Side-chain replacements in a minibinder against a Mesorhizobium DUF6894 protein

A single cysteine lay among the leucine, valine and threonine side chains of a helix at the target site, with a strand and loops alongside. The target was a DUF6894 domain-containing protein from an unclassified Mesorhizobium, possibly one domain of it.

Target sequence: MPKFFFDVSDGGEVYHDARGVILPNEDSAKLRGCEIVTRLVVGTHHPKDESRELLCTIRDMAGRPMMKIRVESGAPVVSEETESPSAEE

Starting 71-residue binder: SEEDIRRARALARLVSEEFNGRIGEKERELRSGKPSRRSRRRIRRRIRVLRASKSGFLSLAAELLRRLEAA

Co-folded model of the target and the binder:
């Protein structure tokens, strides 16, 4: 099963995920990333921290970003990396 | 998978419960009449942010559910 890495940036400090998580597919990884971001937003219920930016970057074993979940002013903005389905000859 | 669908639904419930609780607390504070005019403006702003956050996270969970169910 593939391994995914969940890096978190909180107000300028970056927490690199060196261990990773073994998950069956990309959809499971996206779900895990959303769970991480959601719990962080819930856990940072401090008024002064509402202006801080949170960013979770989901990477595969090649180090390629698959998805970025950004929280600005308390609201999430999600961007998924577009994958080309075409294989080159 | 069915497990991922259950987790995505649980995520939506967590969002609703946590944000509704926070919004309710601020709405009760606003109705109490105790906060000053400046504090009431700050409380109303916070409620707007909480509602936007709730809506954004619910939309995210809903999109995940759609993808998982389509698979």
């Amino acid at each position: 099963m593939p391994k995914f890495f969940f890096d978190v940036s909180d107000g300028g400090e970056v927490y690199h995920d060196a261990r990773g998580v073994i998950l069956p597919n990309e959809d499971s990884a996206k779900l895990r990333g959303c769970e991480i971001v959601t719990r962080l937003v819930v856990g940072t219920h401090h008024p002064k921290d509402e202006s801080r930016e949170l960013l979770c970057t989901i990477r595969d074993m090649a180090g390629r970003p698959m998805m970025k979940i950004r929280v600005e002013s308390g609201a999430p903005v999600v961007s998924e990396e577009t994958e080309s389905p075409s294989a080159e000859e | 998978s069915e497990e991922d669908i259950r987790r995505a639904r649980a995520l939506a419930r967590l969002v609703s419960e946590e944000f509704n609780g926070r919004i309710g607390e601020k709405e009760r504070e606003l109705r109490s009449g105790k906060p000053s005019r400046r504090s009431r403006r700050r409380i109303r702003r916070r409620i707007r942010v909480l509602r936007a956050s709730k809506s954004g996270f619910l939309s995210l969970a809903a999109e995940l559910l759609r993808r998982l169910e389509a698979a």

Two binder helices faced the site, the first running along target Leu31 to Val42 and the second also reaching Gly74, Pro76 and Val78. All structures and changes in binding came from computation, and none was measured. Each trial was compared with the working design, the best up to that point.

Trial 1. V15N/G56Y changed binder Val15, which grazed target Thr38, and Gly56, which grazed target Pro76. Following these replacements, the binder was predicted to bind far less tightly, and both were dropped. No reliable bound arrangement emerged. A polar amide at the interface or a bulky ring in place of glycine could have been responsible.

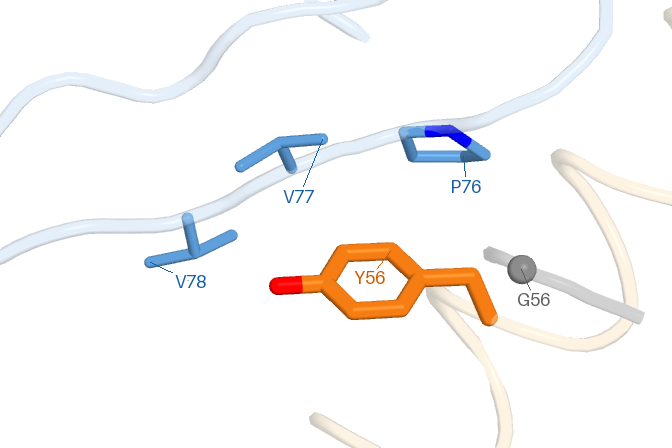
G56Y near target Pro76, Val77 and Val78, with the old side chain in gray, the new one in orange and target residues in blue. In every panel, a dashed line is a polar contact in that particular model; the description keeps to bonds found in a majority of the models.

Trial 2. F19L replaced a first-helix phenylalanine that made only slight contact with target Val41. It was predicted to favor complex formation and entered the working design. Leu19 rested against target Val42, although binder Arg22 stopped packing against target His45. The smaller, branched side chain may have fitted this valine surface better.

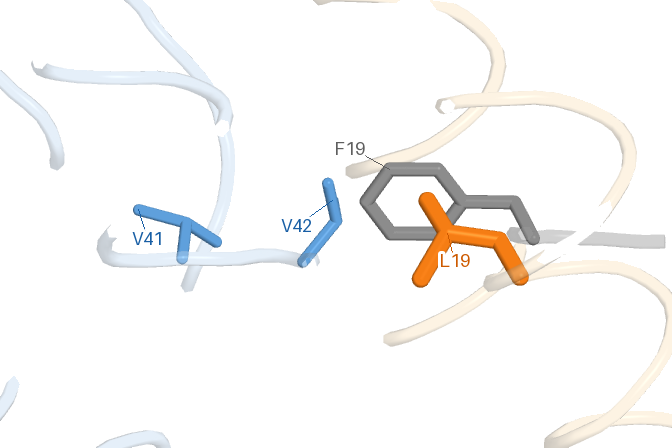
F19L beside target Val41 and Val42.

Trial 3. F57L replaced the second-helix ring that lay against target Val37, Thr38, Val41 and Pro76. The variant was predicted to bind less avidly than the working design and was set aside. Leu57 kept only Thr38 and Pro76, and binder Arg7 lost its salt bridge to target Glu35. Leucine was probably too small to cover this hydrophobic patch.

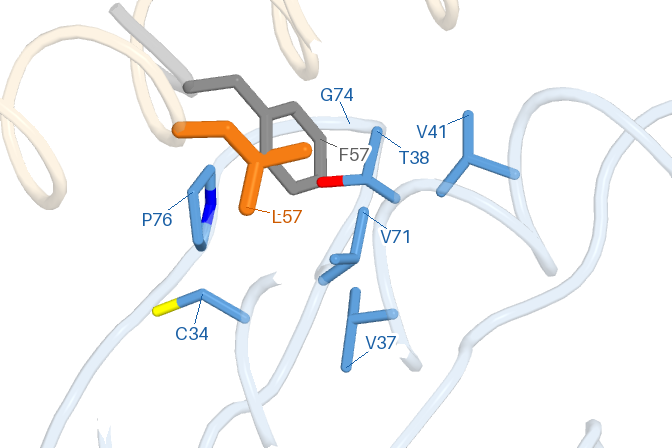
F57L among target Val37, Thr38, Val41 and Pro76.

Trial 4. R7D/S53L changed binder Arg7, which paired with target Glu35 and touched Leu31 near Arg32, and Ser53, which hydrogen-bonded to the backbone of target Gly74. For predicted binding, the pair was strongly detrimental and was discarded. The complex could not be placed with confidence. Aspartate might have repelled Glu35, and leucine had no hydroxyl to offer Gly74, but these effects were not separated.

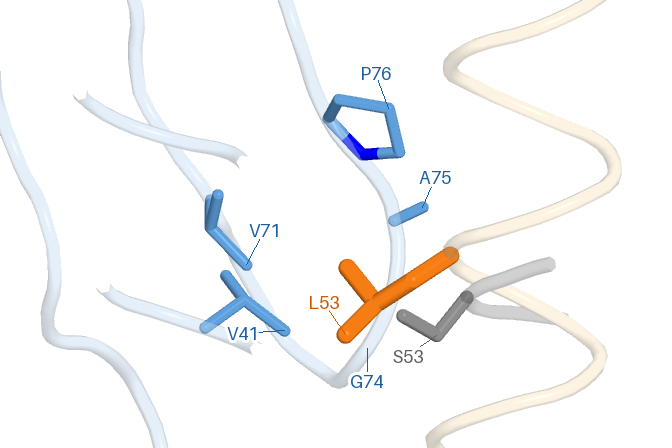
S53L near target Val41, Gly74, Ala75 and Pro76.

Trial 5. G56L/F57L changed binder Gly56, at the edge of target Pro76, along with Phe57 on the valine-lined patch. Due to this pair, the modelled interaction was severely undermined, so neither was kept. The binder shifted, with Leu56 against target Pro76, Val77 and Val78, and Leu57 against Cys34 and Thr38. Since F57L alone had cost less, the added bulk at 56 probably helped displace the helix.

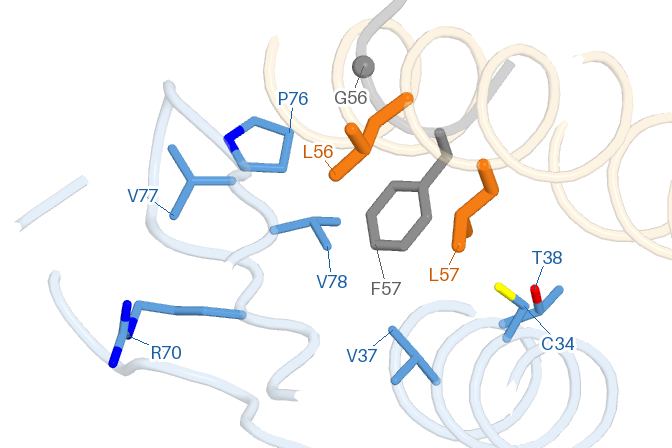
G56L/F57L with target Cys34, Thr38, Pro76, Val77 and Val78.

Trial 6. F57M put a flexible chain in place of the binder ring spanning target Val37, Thr38, Val41 and Pro76. It sharply lowered predicted affinity, and Phe57 stayed. Met57 reached only Val41 and Pro76, while binder Leu64 lost target Cys34. Both leucine and methionine had missed Val37, suggesting that the patch needed a broad, rigid side chain.

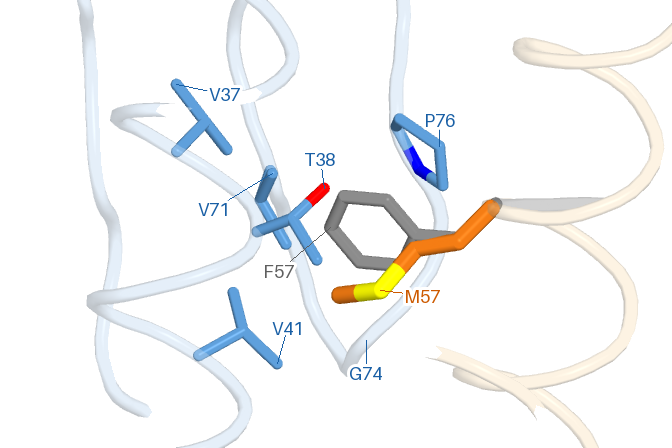
F57M among target Val37, Thr38, Val41 and Pro76.

Trial 7. L14Y/E18K changed binder Leu14, which brushed target Thr38 and Arg39, and Glu18, which rested on target Val42. With both replacements, the binder was expected to bind more tightly, and they joined the working design. Tyr14 covered target Thr38, Val42 and Gly43, and Lys18 kept Val42, though binder Arg46 lost a salt bridge to target Asp49. The ring plausibly buried more of the helix surface, but the credit belonged to the pair.

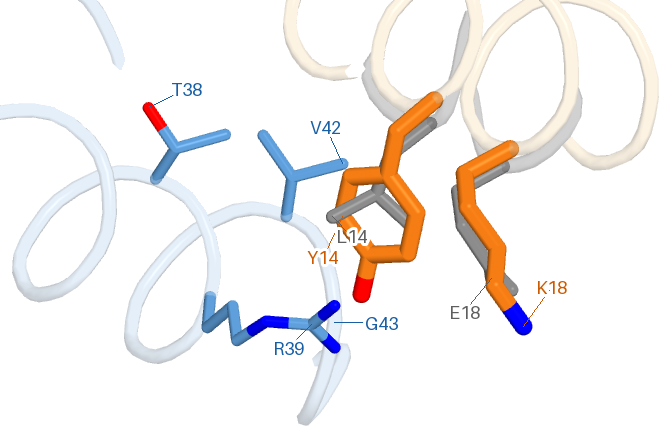
L14Y/E18K beside target Thr38, Arg39, Val42 and Gly43.

Trial 8. L68F replaced a leucine near the binder's C-terminus that scarcely reached target Asp27. This was predicted to promote complex formation and was carried forward. Phe68 lay across target Asp27, Ser28 and Leu31, and binder Leu64 also met Asp27. The larger ring seemed to extend the interface over the start of the target helix, outweighing small packing losses elsewhere.

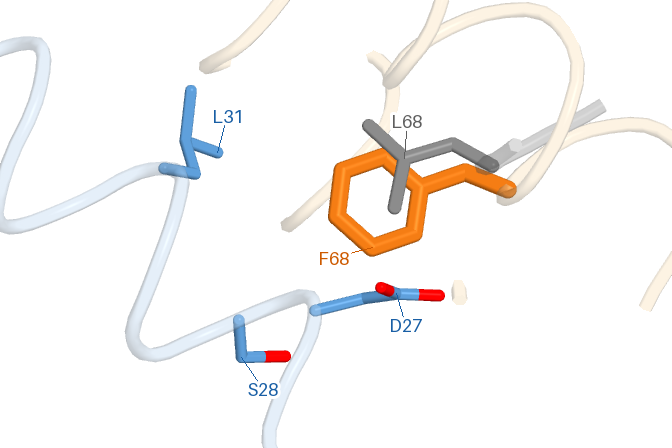
L68F beside target Asp27, Ser28 and Leu31.

Trial 9. L19M/R46K changed binder Leu19, on target Val42, and Arg46, which hydrogen-bonded to the backbone of target Thr44 and leaned on Pro47. This variant was expected to bind much less avidly and was rejected. Met19 kept Val42, but Lys46 lost both loop contacts and only skimmed target Asp49 and Glu50. This suggested that the guanidinium group mattered beyond its charge, although methionine could have contributed.

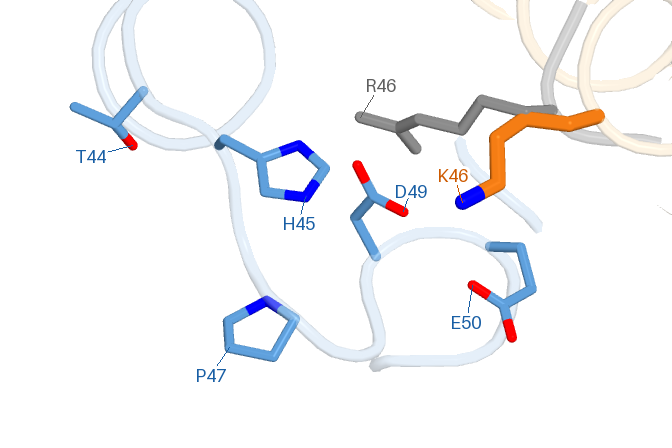
R46K near target Thr44, Pro47, Asp49 and Glu50.

Trial 10. K26Y replaced a first-helix lysine with no lasting target contact. As far as predicted binding went, it was neutral and was not adopted. Tyr26 just reached target Pro47, probably too lightly to matter.

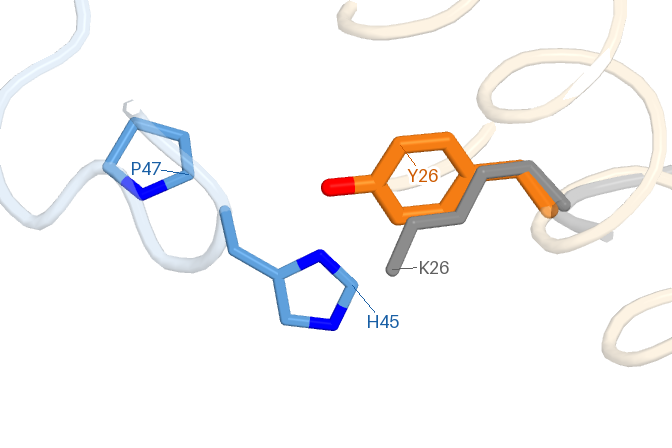
K26Y near target His45 and Pro47.

Trial 11. G24A/R51E changed one residue in each binder helix, neither in steady contact with the target. The computed interaction was essentially undisturbed, and the working design stood. Ala24 and Glu51 also stayed clear of the target, which likely explained the tolerance.

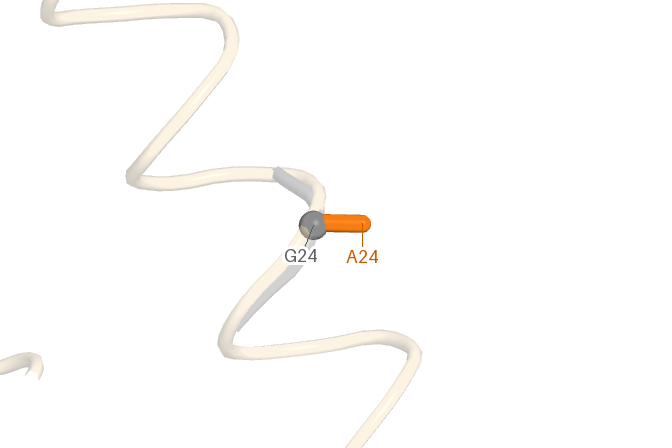
G24A, with no target residue close enough to be drawn.

Trial 12. L64K replaced a second-helix leucine lying against target Asp27, Lys30 and Leu31. It lowered predicted affinity and was not retained. Lys64 formed a salt bridge with target Glu80 but lost Asp27, and binder Phe68 lost target Ser28. The new ion pair apparently did not make up for the lost packing and a positive charge beside target Lys30.

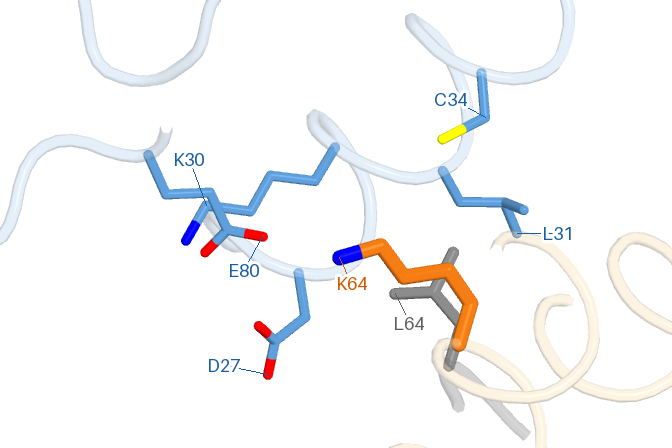
L64K with target Asp27, Lys30, Leu31 and Glu80.

Trial 13. E27R/R51E reversed two binder charges, both outside the interface. Afterwards the binder was predicted to bind about as tightly as the working design, which was left unchanged. Neither new side chain engaged the target, and the swap preserved net charge, so it probably had little to act on.

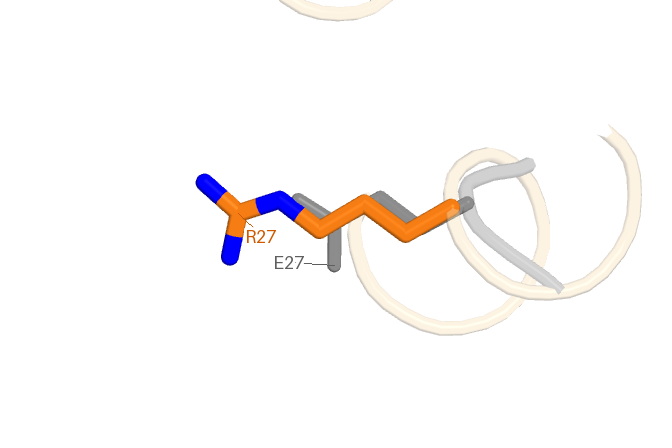
E27R, with no target residue near enough to be shown.

Trial 14. Y14L/S53E changed binder Tyr14, now on target Thr38, Arg39 and Val42, and Ser53, hydrogen-bonded to target Gly74. The pair was computed to disfavor complex formation strongly and was dropped. Leu14 retained only Thr38, and Glu53 touched Gly74 without the hydrogen bond. Either loss could have mattered, and the trial did not distinguish them.

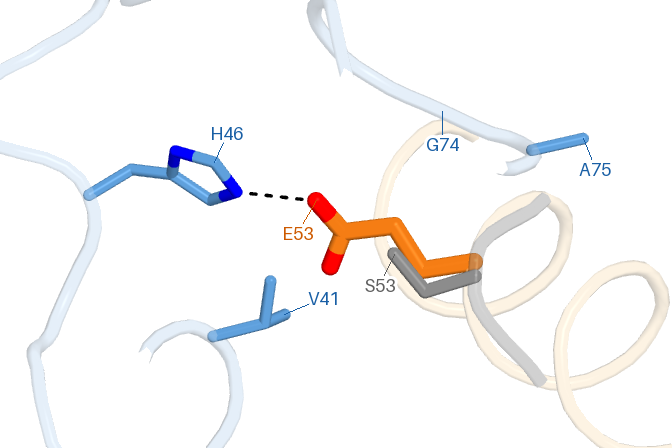
S53E near target Val41, His46, Gly74 and Ala75.

Trial 15. A8I/R22S changed binder Ala8, barely in reach of target Leu31, and Arg22, which again lay against target His45 and hydrogen-bonded to it. The variant was predicted to bind less avidly and was set aside. Ile8 packed against Leu31, but Ser22 lost the target altogether, and binder Asp4 lost its hydrogen bond to target Ser28. Serine was probably too short, though isoleucine may also have disturbed its neighbors.

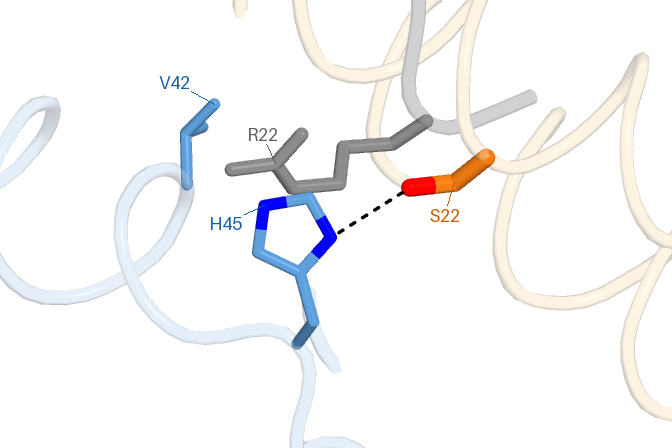
R22S near target Val42 and His45.

Trial 16. L11I replaced the first-helix leucine seated on target Leu31, Glu35 and Thr38. For predicted binding it was highly detrimental, and Leu11 remained. Ile11 touched target Cys34 and Glu35 but lost Leu31 and Thr38, while binder Leu64 and Arg67 stopped packing against target Asp27. Branching next to the backbone may have fitted poorly between the helices.

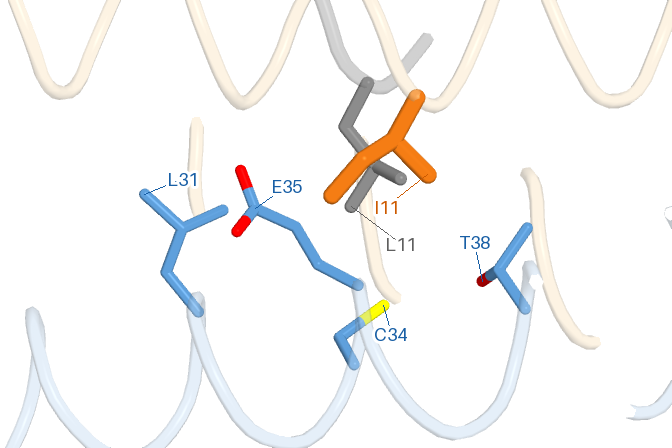
L11I among target Leu31, Cys34, Glu35 and Thr38.

Trial 17. L11F put a ring at the same binder position, facing target Leu31, Glu35 and Thr38. The modelled interaction was about as strong as before, and the replacement was not taken up. Phe11 kept all three contacts and added target Cys34, but binder Leu60 lost Cys34 and Phe68 lost target Leu31. The ring seemed mainly to take over surface already covered, and its tolerance suggested that isoleucine's problem had been shape.

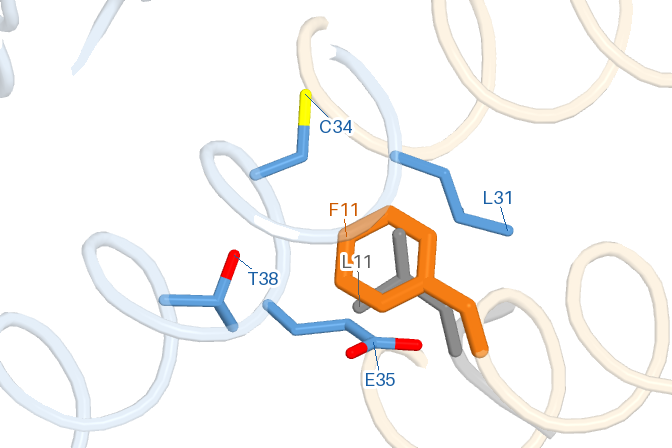
L11F among target Leu31, Cys34, Glu35 and Thr38.

The best design overall was that of trial 8, carrying L14Y/E18K/F19L/L68F. It was predicted to bind far better than the start, with a confidently modelled interface.

Final sequence: SEEDIRRARALARYVSEKLNGRIGEKERELRSGKPSRRSRRRIRRRIRVLRASKSGFLSLAAELLRRFEAA

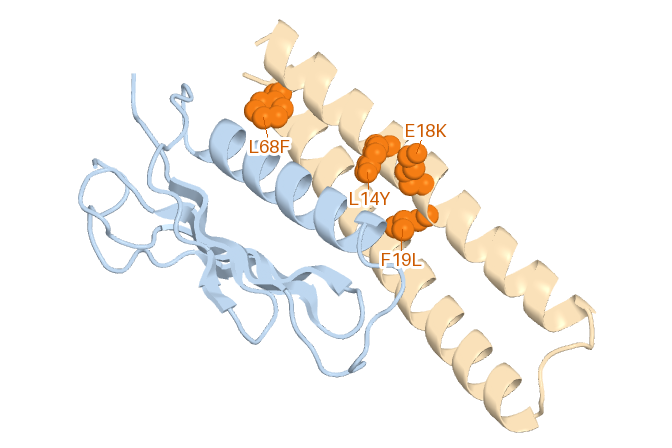
The final complex, with the target in pale blue, the binder in pale orange and side chains that differ from the start as orange spheres.

The predictions favored broad hydrophobic coverage of the target helix and the strand beside it. On the binder, this meant phenylalanine at 57 over target Val37, Val41 and Pro76, leucine or phenylalanine at 11, leucine at 19 and 64, and phenylalanine at 68 over target Asp27, Ser28 and Leu31. Tyr14 and Lys18 were favored together near target Val42.

Around that core, the favored design kept four polar links: binder Arg7 to target Glu35, Arg22 to target His45, Arg46 to the target Thr44 backbone and Ser53 to the target Gly74 backbone. Each was tested only in paired replacements, as was Gly56, which appeared best left small. The predictions argued against leucine or methionine at binder position 57, isoleucine at 11 and lysine at 64, while the changes tried at 24, 26, 27 and 51 made little difference.